# A minibinder against a plasmid pRiA4b Orf3-like domain

The target is a plasmid pRiA4b Orf3-like domain-containing protein from Betaproteobacteria.

Target sequence: MATSVNSVFVFKVALKHQKRIWRKIAIRGDQTLATLHNAIFVAFDRDDHHLYSFYFSSRPTSTSRNRLAGALRYGCPYSETDDRADITRVDSLPLNLKGRFEYLFDYGDEWWHEITLEEIHPPQKDVKYPLVIASGGDSPAQYPDAEDF

Starting binder sequence: MSEKKKEALKKLIKITGAKNVEEFLDMMFPFTLKEILNIKAKYQLFDLLKKMKKNGVSDEKLEEIKEVYKELR

The predicted pose of the binder on its target:
Amino acid sequence: MATSVNSVFVFKVALKHQKRIWRKIAIRGDQTLATLHNAIFVAFDRDDHHLYSFYFSSRPTSTSRNRLAGALRYGCPYSETDDRADITRVDSLPLNLKGRFEYLFDYGDEWWHEITLEEIHPPQKDVKYPLVIASGGDSPAQYPDAEDF
Amino acid sequence: MSEKKKEALKKLIKITGAKNVEEFLDMMFPFTLKEILNIKAKYQLFDLLKKMKKNGVSDEKLEEIKEVYKELR
Repeated sequence: MATSVNSVFVFKVALKHQKRIWRKIAIRGDQTLATLHNAIFVAFDRDDHHLYSFYFSSRPTSTSRNRLAGALRYGCPYSETDDRADITRVDSLPLNLKGRFEYLFDYGDEWWHEITLEEIHPPQKDVKYPLVIASGGDSPAQYPDAEDF
Repeated sequence: MSEKKKEALKKLIKITGAKNVEEFLDMMFPFTLKEILNIKAKYQLFDLLKKMKKNGVSDEKLEEIKEVYKELR
């Protein structure tokens, strides 16, 4: 079994419909999409867990629903298939630098995010991953309904 | 697909008012059929019910949906 240190992937995670609101997350390549989900959940100050999925489409910046036809999809199903986020390593993803994919949080409220792979670098000594390394904009409330008025 | 799952699907389509399985799955986006028929955890069921409520399913019918899942277990 290899004991060598894996690369760190830096993802910029932006709200798809409010792109000024974003977080940069550094995560090791040997960590999973489920770990990435949890890092995003914490980075956007979310309180309640919901179903989530990651989509790798040919048109990740489109808002058309049909962009997802034929997309690779990883989620949090209670199944033993290879399309589970909890068994999918970040370093196994079909991504190049500056490649984009999407993250959906909450199948009902549909919080869509665009994620860009910005950097790959060696891990830094004594740094625990994942971690948030930069932020833009305040996170909206998870439930921003009628209390806004 | 098992007979219990086939029967559950028929009930879900009927309760939600969809015309057929295609319209039902369209209403349930982004859930897949596999996910709908293999709900195991409480939070998954809550998300499914939230999606149905957003599509106009009444609270009375949501209780019927909960009973469908109890029978699937």

All structures and binding outcomes described here are computed predictions, not measurements.

## Contacts near target Thr81 and Arg65

The first trial makes Lys34→Arg in helix 3 of the binder, where the lysine only grazes target Thr81. Applied to the template (the best design so far, here the starting binder), the change is predicted to disfavor binding strongly. No reliable bound structure emerges, which the lysine's marginal contact does not explain.

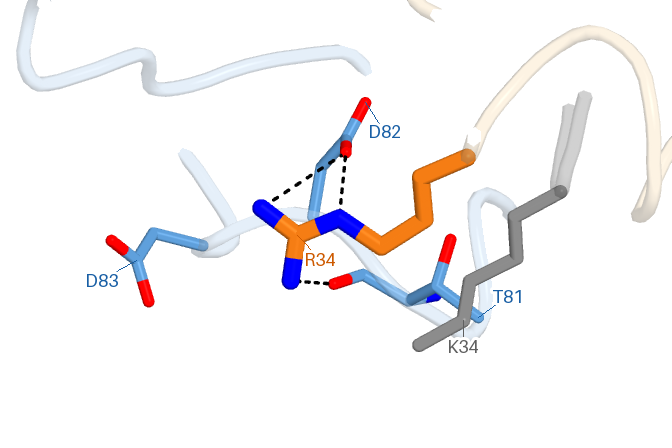
Lys34→Arg near target Thr81, Asp82 and Asp83, with the old side chain in gray, the new one in orange and target residues in blue. The close-ups each come from a single predicted structure, whose polar contacts are dashed; some don't hold up in repeat predictions, and the text doesn't count them.

Asp26→Trp replaces a helix 2 residue that holds target Arg65 through a salt bridge and a backbone hydrogen bond. Carrying this change, the binder is expected to attach far less firmly. Its placement becomes uncertain, plausibly because tryptophan removes the arginine's charge partner and adds considerable bulk.

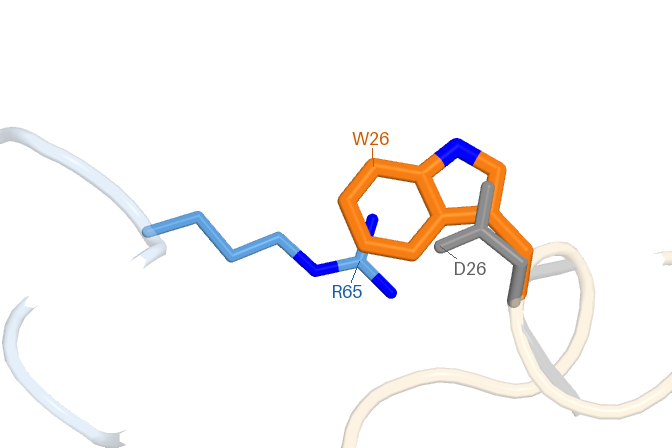
Asp26→Trp beside target Arg65, with the variant overlaid on the template's pose.

Phe29→Arg alters the binder loop after helix 2, where the ring rests against target Arg65, Leu68 and Trp112. Relative to the template, the change seems to disfavor complex formation greatly in the model. No dependable pose is found, and a positive charge is probably ill suited to a largely nonpolar patch bordered by another arginine.

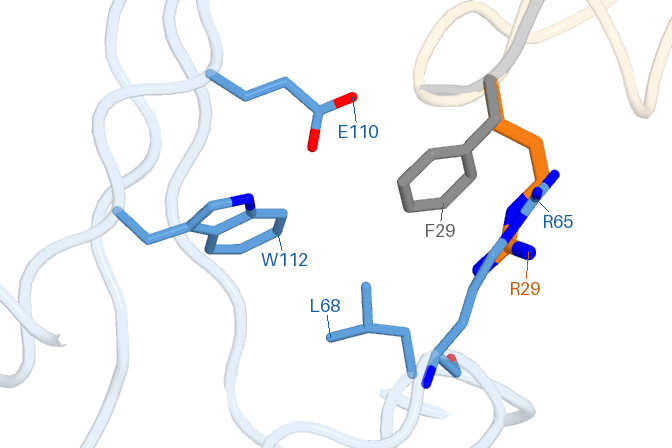
Phe29→Arg overlaid on the template's pose, with target Arg65, Leu68, Glu110 and Trp112.

Phe29→His exchanges the same phenyl group, with its three target neighbors, for an imidazole. This change in the binder sharply weakens predicted binding. The complex cannot be modeled with confidence, suggesting that a smaller, more polar ring cannot reproduce phenylalanine's packing.

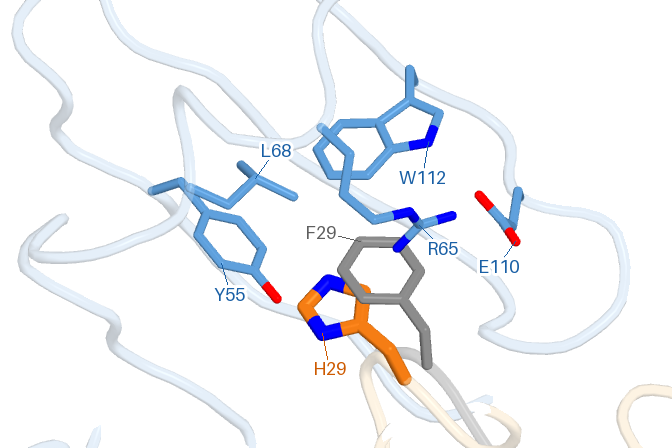
Phe29→His among target Tyr55, Arg65, Leu68, Glu110 and Trp112.

## Helix 4 and the loops flanking helix 3

Asp47→Gln falls in binder helix 4. The aspartate lies against target His50 and Leu51, hydrogen bonds to His50 and the Leu51 backbone, and sits near the like charge of target Asp106. Should the change be made, recognition of the target is predicted to deteriorate, though less severely than in the preceding trials. Glutamine keeps the packing and the His50 bond but loses the bond to the Leu51 backbone. That bond may need the shorter side chain, and appears to be worth more than relief from charge repulsion.

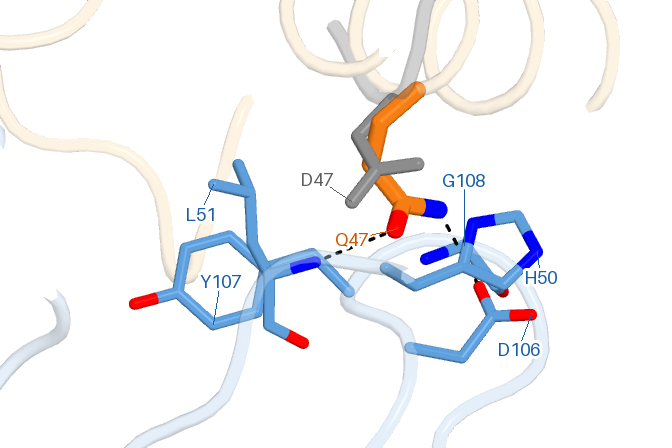
Asp47→Gln with target His50, Leu51, Asp106, Tyr107 and Gly108.

Consider Tyr43→Lys, one turn earlier, where the binder's ring contacts target His50, Leu51 and Tyr78. It worsens computed binding by a wide margin. No credible complex results, perhaps because a charged amine is costly to bury among these ring and aliphatic side chains.

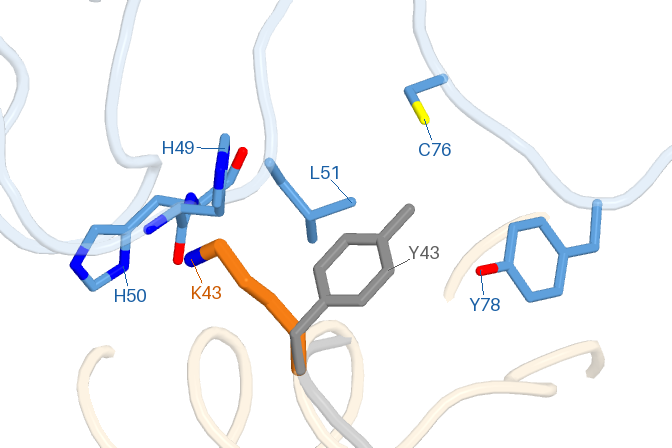
Tyr43→Lys overlaid on the template's pose, with target His49, His50, Leu51, Cys76 and Tyr78.

Tyr43→Leu puts a branched aliphatic group in place of the same ring, which meets target His50, Leu51 and Tyr78. Applied to the template, still the starting binder, it heavily disfavors modeled binding. The binder again lacks a reliable placement. Hydrophobicity alone seems insufficient, and leucine may lack the reach or shape this site needs.

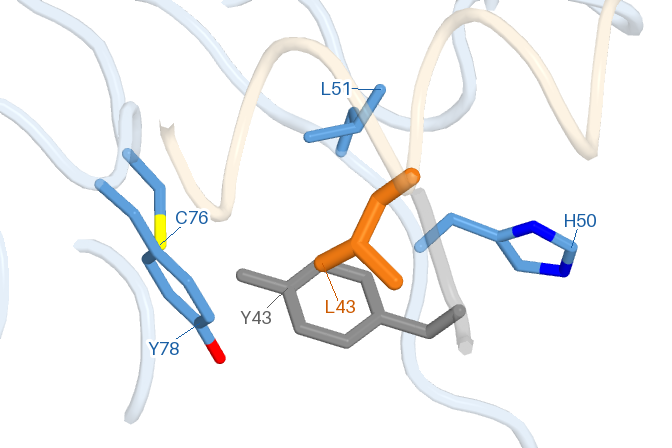
Tyr43→Leu overlaid on the template's pose, with target His50, Leu51, Cys76 and Tyr78.

Ala41→Ser adds a hydroxyl in the loop before helix 4, where the alanine touches target Tyr78. With this change, the binder is predicted to attach more firmly, and the variant becomes the template. Serine keeps the Tyr78 contact, while binder Tyr43 trades its contact with target His50 for one with His49. No new hydrogen bond to the target appears, so a local adjustment may be responsible, but the contacts do not settle the cause.

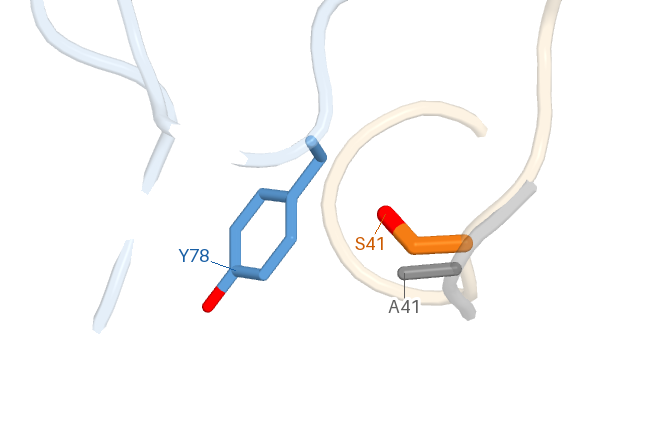
Ala41→Ser beside target Tyr78.

Thr32→Gln lengthens a residue in the loop before helix 3 that scarcely reaches target Arg73. Relative to the template, it seems to favor complex formation in the model, and it is carried forward with Ser41. Glutamine lies against Arg73 and hydrogen bonds to it. Elsewhere, binder Asn38 gains contact with target Glu80, and binder Ser41 leaves target Tyr78. The longer polar side chain probably helps by engaging an arginine that threonine could only brush.

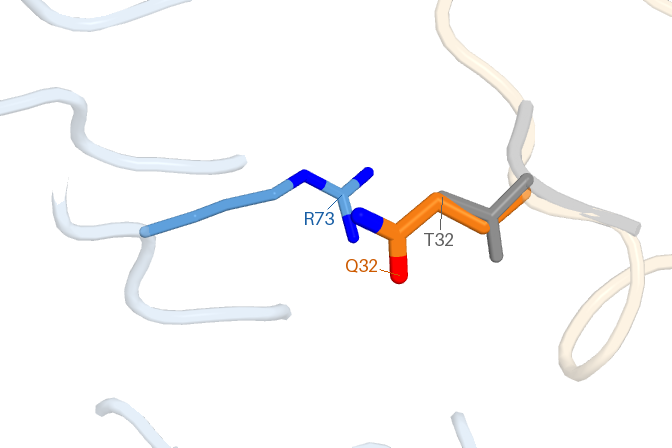
Thr32→Gln beside target Arg73.

Tyr43→Met revisits helix 4, where the tyrosine in the current template contacts only target His49. This change strengthens predicted binding and joins Ser41 and Gln32 in the template. Methionine touches target His49, His50 and Tyr78 together. Its flexible, uncharged chain may fit where branched leucine and charged lysine do not, although those two were tried on an earlier template.

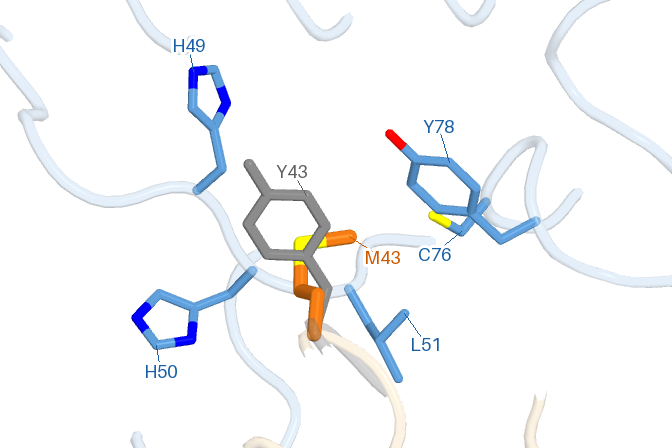
Tyr43→Met among target His49, His50, Leu51, Cys76 and Tyr78.

Lys51→Glu reverses a charge farther along helix 4, where the lysine forms a salt bridge with target Glu110 and a hydrogen bond to the backbone of target Tyr107. Should it be made, recognition is expected to deteriorate severely. No trustworthy pose remains. Glutamate cannot donate that hydrogen bond and is probably repelled by the target's acidic loop, which carries Asp106, Asp109 and Glu110.

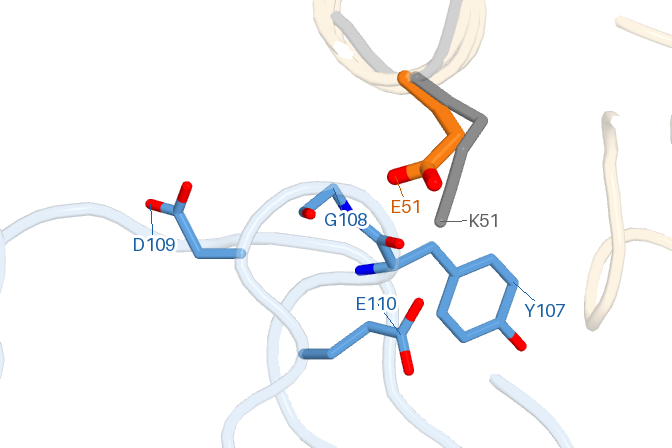
Lys51→Glu overlaid on the template's pose, with target Tyr107, Gly108, Asp109 and Glu110.

Consider Lys40→Gly, which removes a binder loop side chain that now rests on target Glu80 and forms a salt bridge with it. Predicted binding stays about the same, and the template is retained. Glycine makes no steady target contact. Binder Lys34 exchanges its contact with target Thr81 for a salt bridge to Asp83, and binder Gln44 loses its hydrogen bond to the target Tyr78 backbone. The new charge pair may offset the losses, or the original one may contribute little.

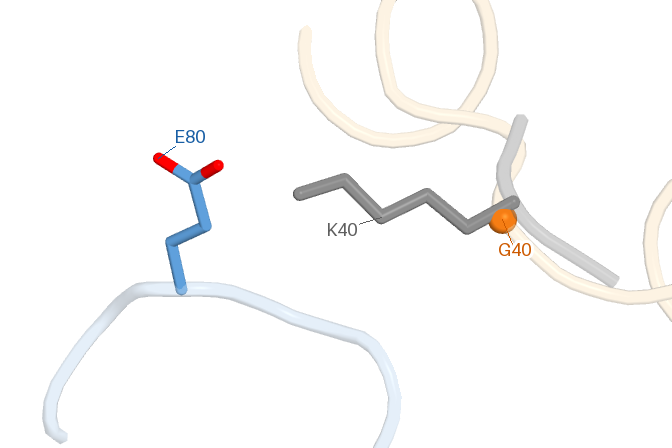
Lys40→Gly beside target Glu80.

## Contacts around target Arg73, Tyr107 and Trp112

Pro30→Leu alters a binder loop residue that nestles against target Leu104 and Tyr107 and makes a backbone hydrogen bond to target Arg73. Applied to the template, it is predicted to disfavor binding strongly. The model gives no dependable complex. Proline's ring probably both fits this surface and holds the loop in a shape that positions the neighboring Phe29 and Phe31.

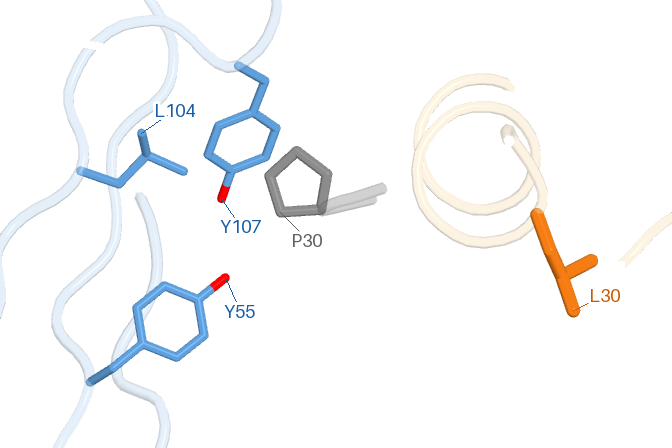
Pro30→Leu overlaid on the template's pose, with target Tyr55, Leu104 and Tyr107.

Phe29→Trp enlarges the binder ring that sits against target Arg65, Leu68 and Trp112. Carrying it, the binder is expected to attach much less firmly. The pose shifts, and tryptophan finds no stable partner. Binder Asp26 and Gln44 lose their hydrogen bonds to target Arg65 and Tyr78, and binder Lys34 leaves target Thr81. Together with the arginine and histidine trials, this suggests a site matched to a nonpolar ring of phenylalanine's size.

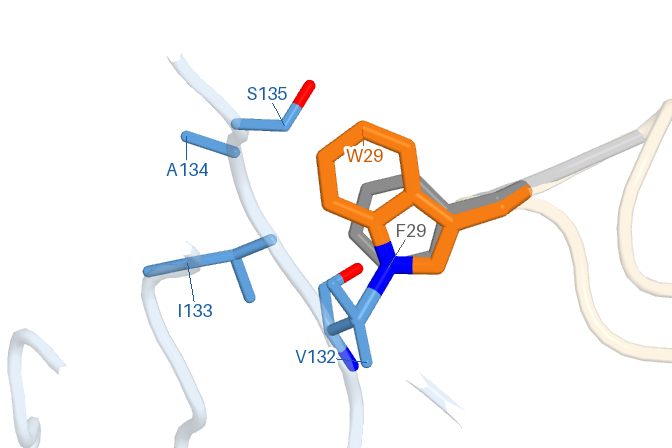
Phe29→Trp with the template overlaid on the variant's pose, near target Val132, Ile133, Ala134 and Ser135.

Glu35→Arg reverses the charge of the helix 3 residue that forms a salt bridge with target Arg73. Relative to the template, modeled complex formation seems far less favorable. The new arginine contacts and hydrogen bonds to target Ser79, and binder Gln44 gains contact with target Leu51. However, a positive charge now sits near Arg73, and binder Asp26, Gln32 and Lys51 lose their hydrogen bonds to target Arg65, Arg73 and Tyr107, respectively. Replacing attraction with repulsion probably outweighs the gains.

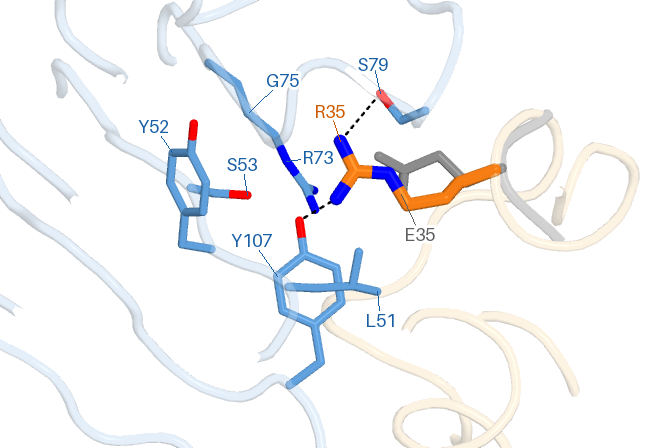
Glu35→Arg with target residues including Leu51, Arg73, Ser79 and Tyr107.

Glu35→Lys replaces the same partner of target Arg73 with another basic residue. This change in the binder greatly weakens computed binding. The binder shifts position and the lysine has no lasting target contact. Binder Asp26 loses both its salt bridge and its hydrogen bond to target Arg65, and binder Gln32 loses its bond to Arg73. Both trials at this position point to a need for negative charge opposite that arginine.

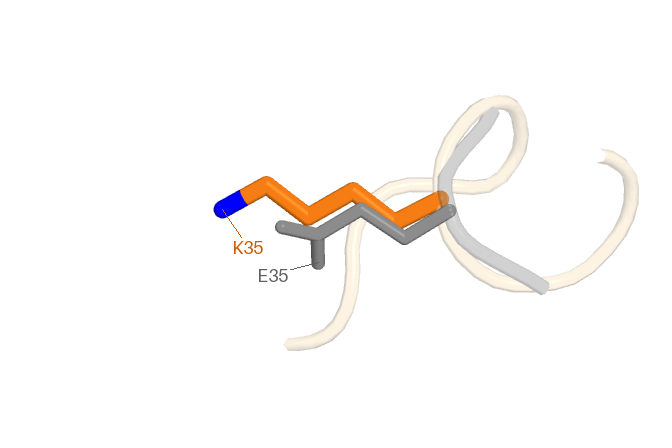
Glu35→Lys with the template overlaid on the variant's pose and no target residue near enough to draw.

Lys51→Met substitutes an uncharged chain of similar shape for the lysine that engages target Glu110 and the Tyr107 backbone. Should it be made, predicted recognition deteriorates sharply, so the template stands. Methionine only skims target Tyr107 and Gly108. Binder Lys54 moves its salt bridge from target Asp109 to Glu110 and swaps its packing against Gly108 for a hydrogen bond to that residue's backbone, while binder Lys34 pairs with target Asp83. These rearrangements apparently fail to compensate. As with glutamate at this position, the likely problem is loss of the lysine's charged amine.

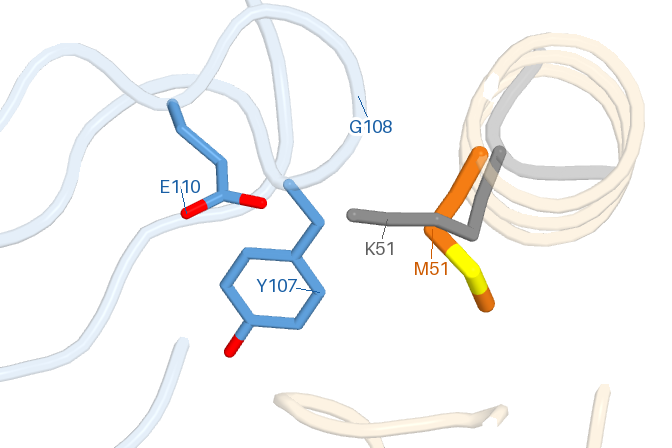
Lys51→Met beside target Tyr107, Gly108 and Glu110.

## The interface as a whole

The best design combines Ala41→Ser, Thr32→Gln and Tyr43→Met. It is predicted to bind far better than the starting binder, and its interface is modeled with confidence.

Final binder sequence: MSEKKKEALKKLIKITGAKNVEEFLDMMFPFQLKEILNIKSKMQLFDLLKKMKKNGVSDEKLEEIKEVYKELR

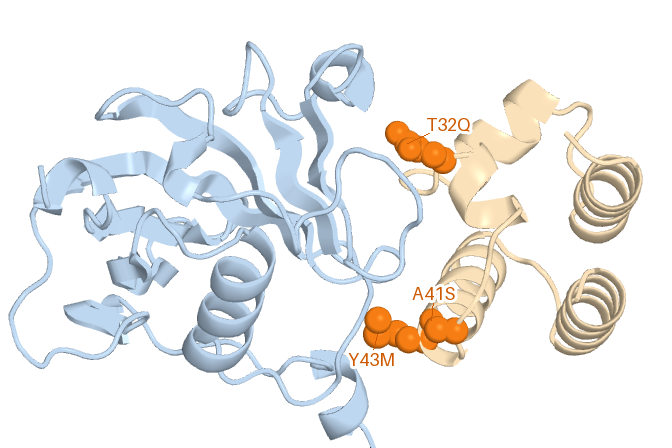
The final complex, with the target in pale blue, the binder in pale orange and the changed side chains Gln32, Ser41 and Met43 as orange spheres.

The predictions favor a nonpolar binder loop flanked by acidic residues. Phe29 covers target Arg65, Leu68 and Trp112, Pro30 meets target Leu104 and Tyr107, and Phe31, which was not varied, meets target Leu51 and Tyr107. On either side, binder Asp26 pairs with target Arg65 and binder Glu35 with target Arg73, which also hydrogen bonds to a glutamine at position 32.

Along helix 4, the predictions favor a flexible, nonpolar methionine at 43 against target His49, His50 and Tyr78, and a short aspartate at 47 that bonds to the target Leu51 backbone. They also favor lysine at 51 facing the target's acidic loop, where binder Lys50 and Lys54, neither of them varied, add salt bridges. Serine is preferred to alanine at 41 and lysine to arginine at 34, both for unclear reasons, while position 40 tolerates glycine.

The predictions disfavor positive charge at 35, tryptophan at 26, loss of positive charge at 51, glutamine at 47, lysine or leucine at 43, and every replacement tried for Phe29 and Pro30.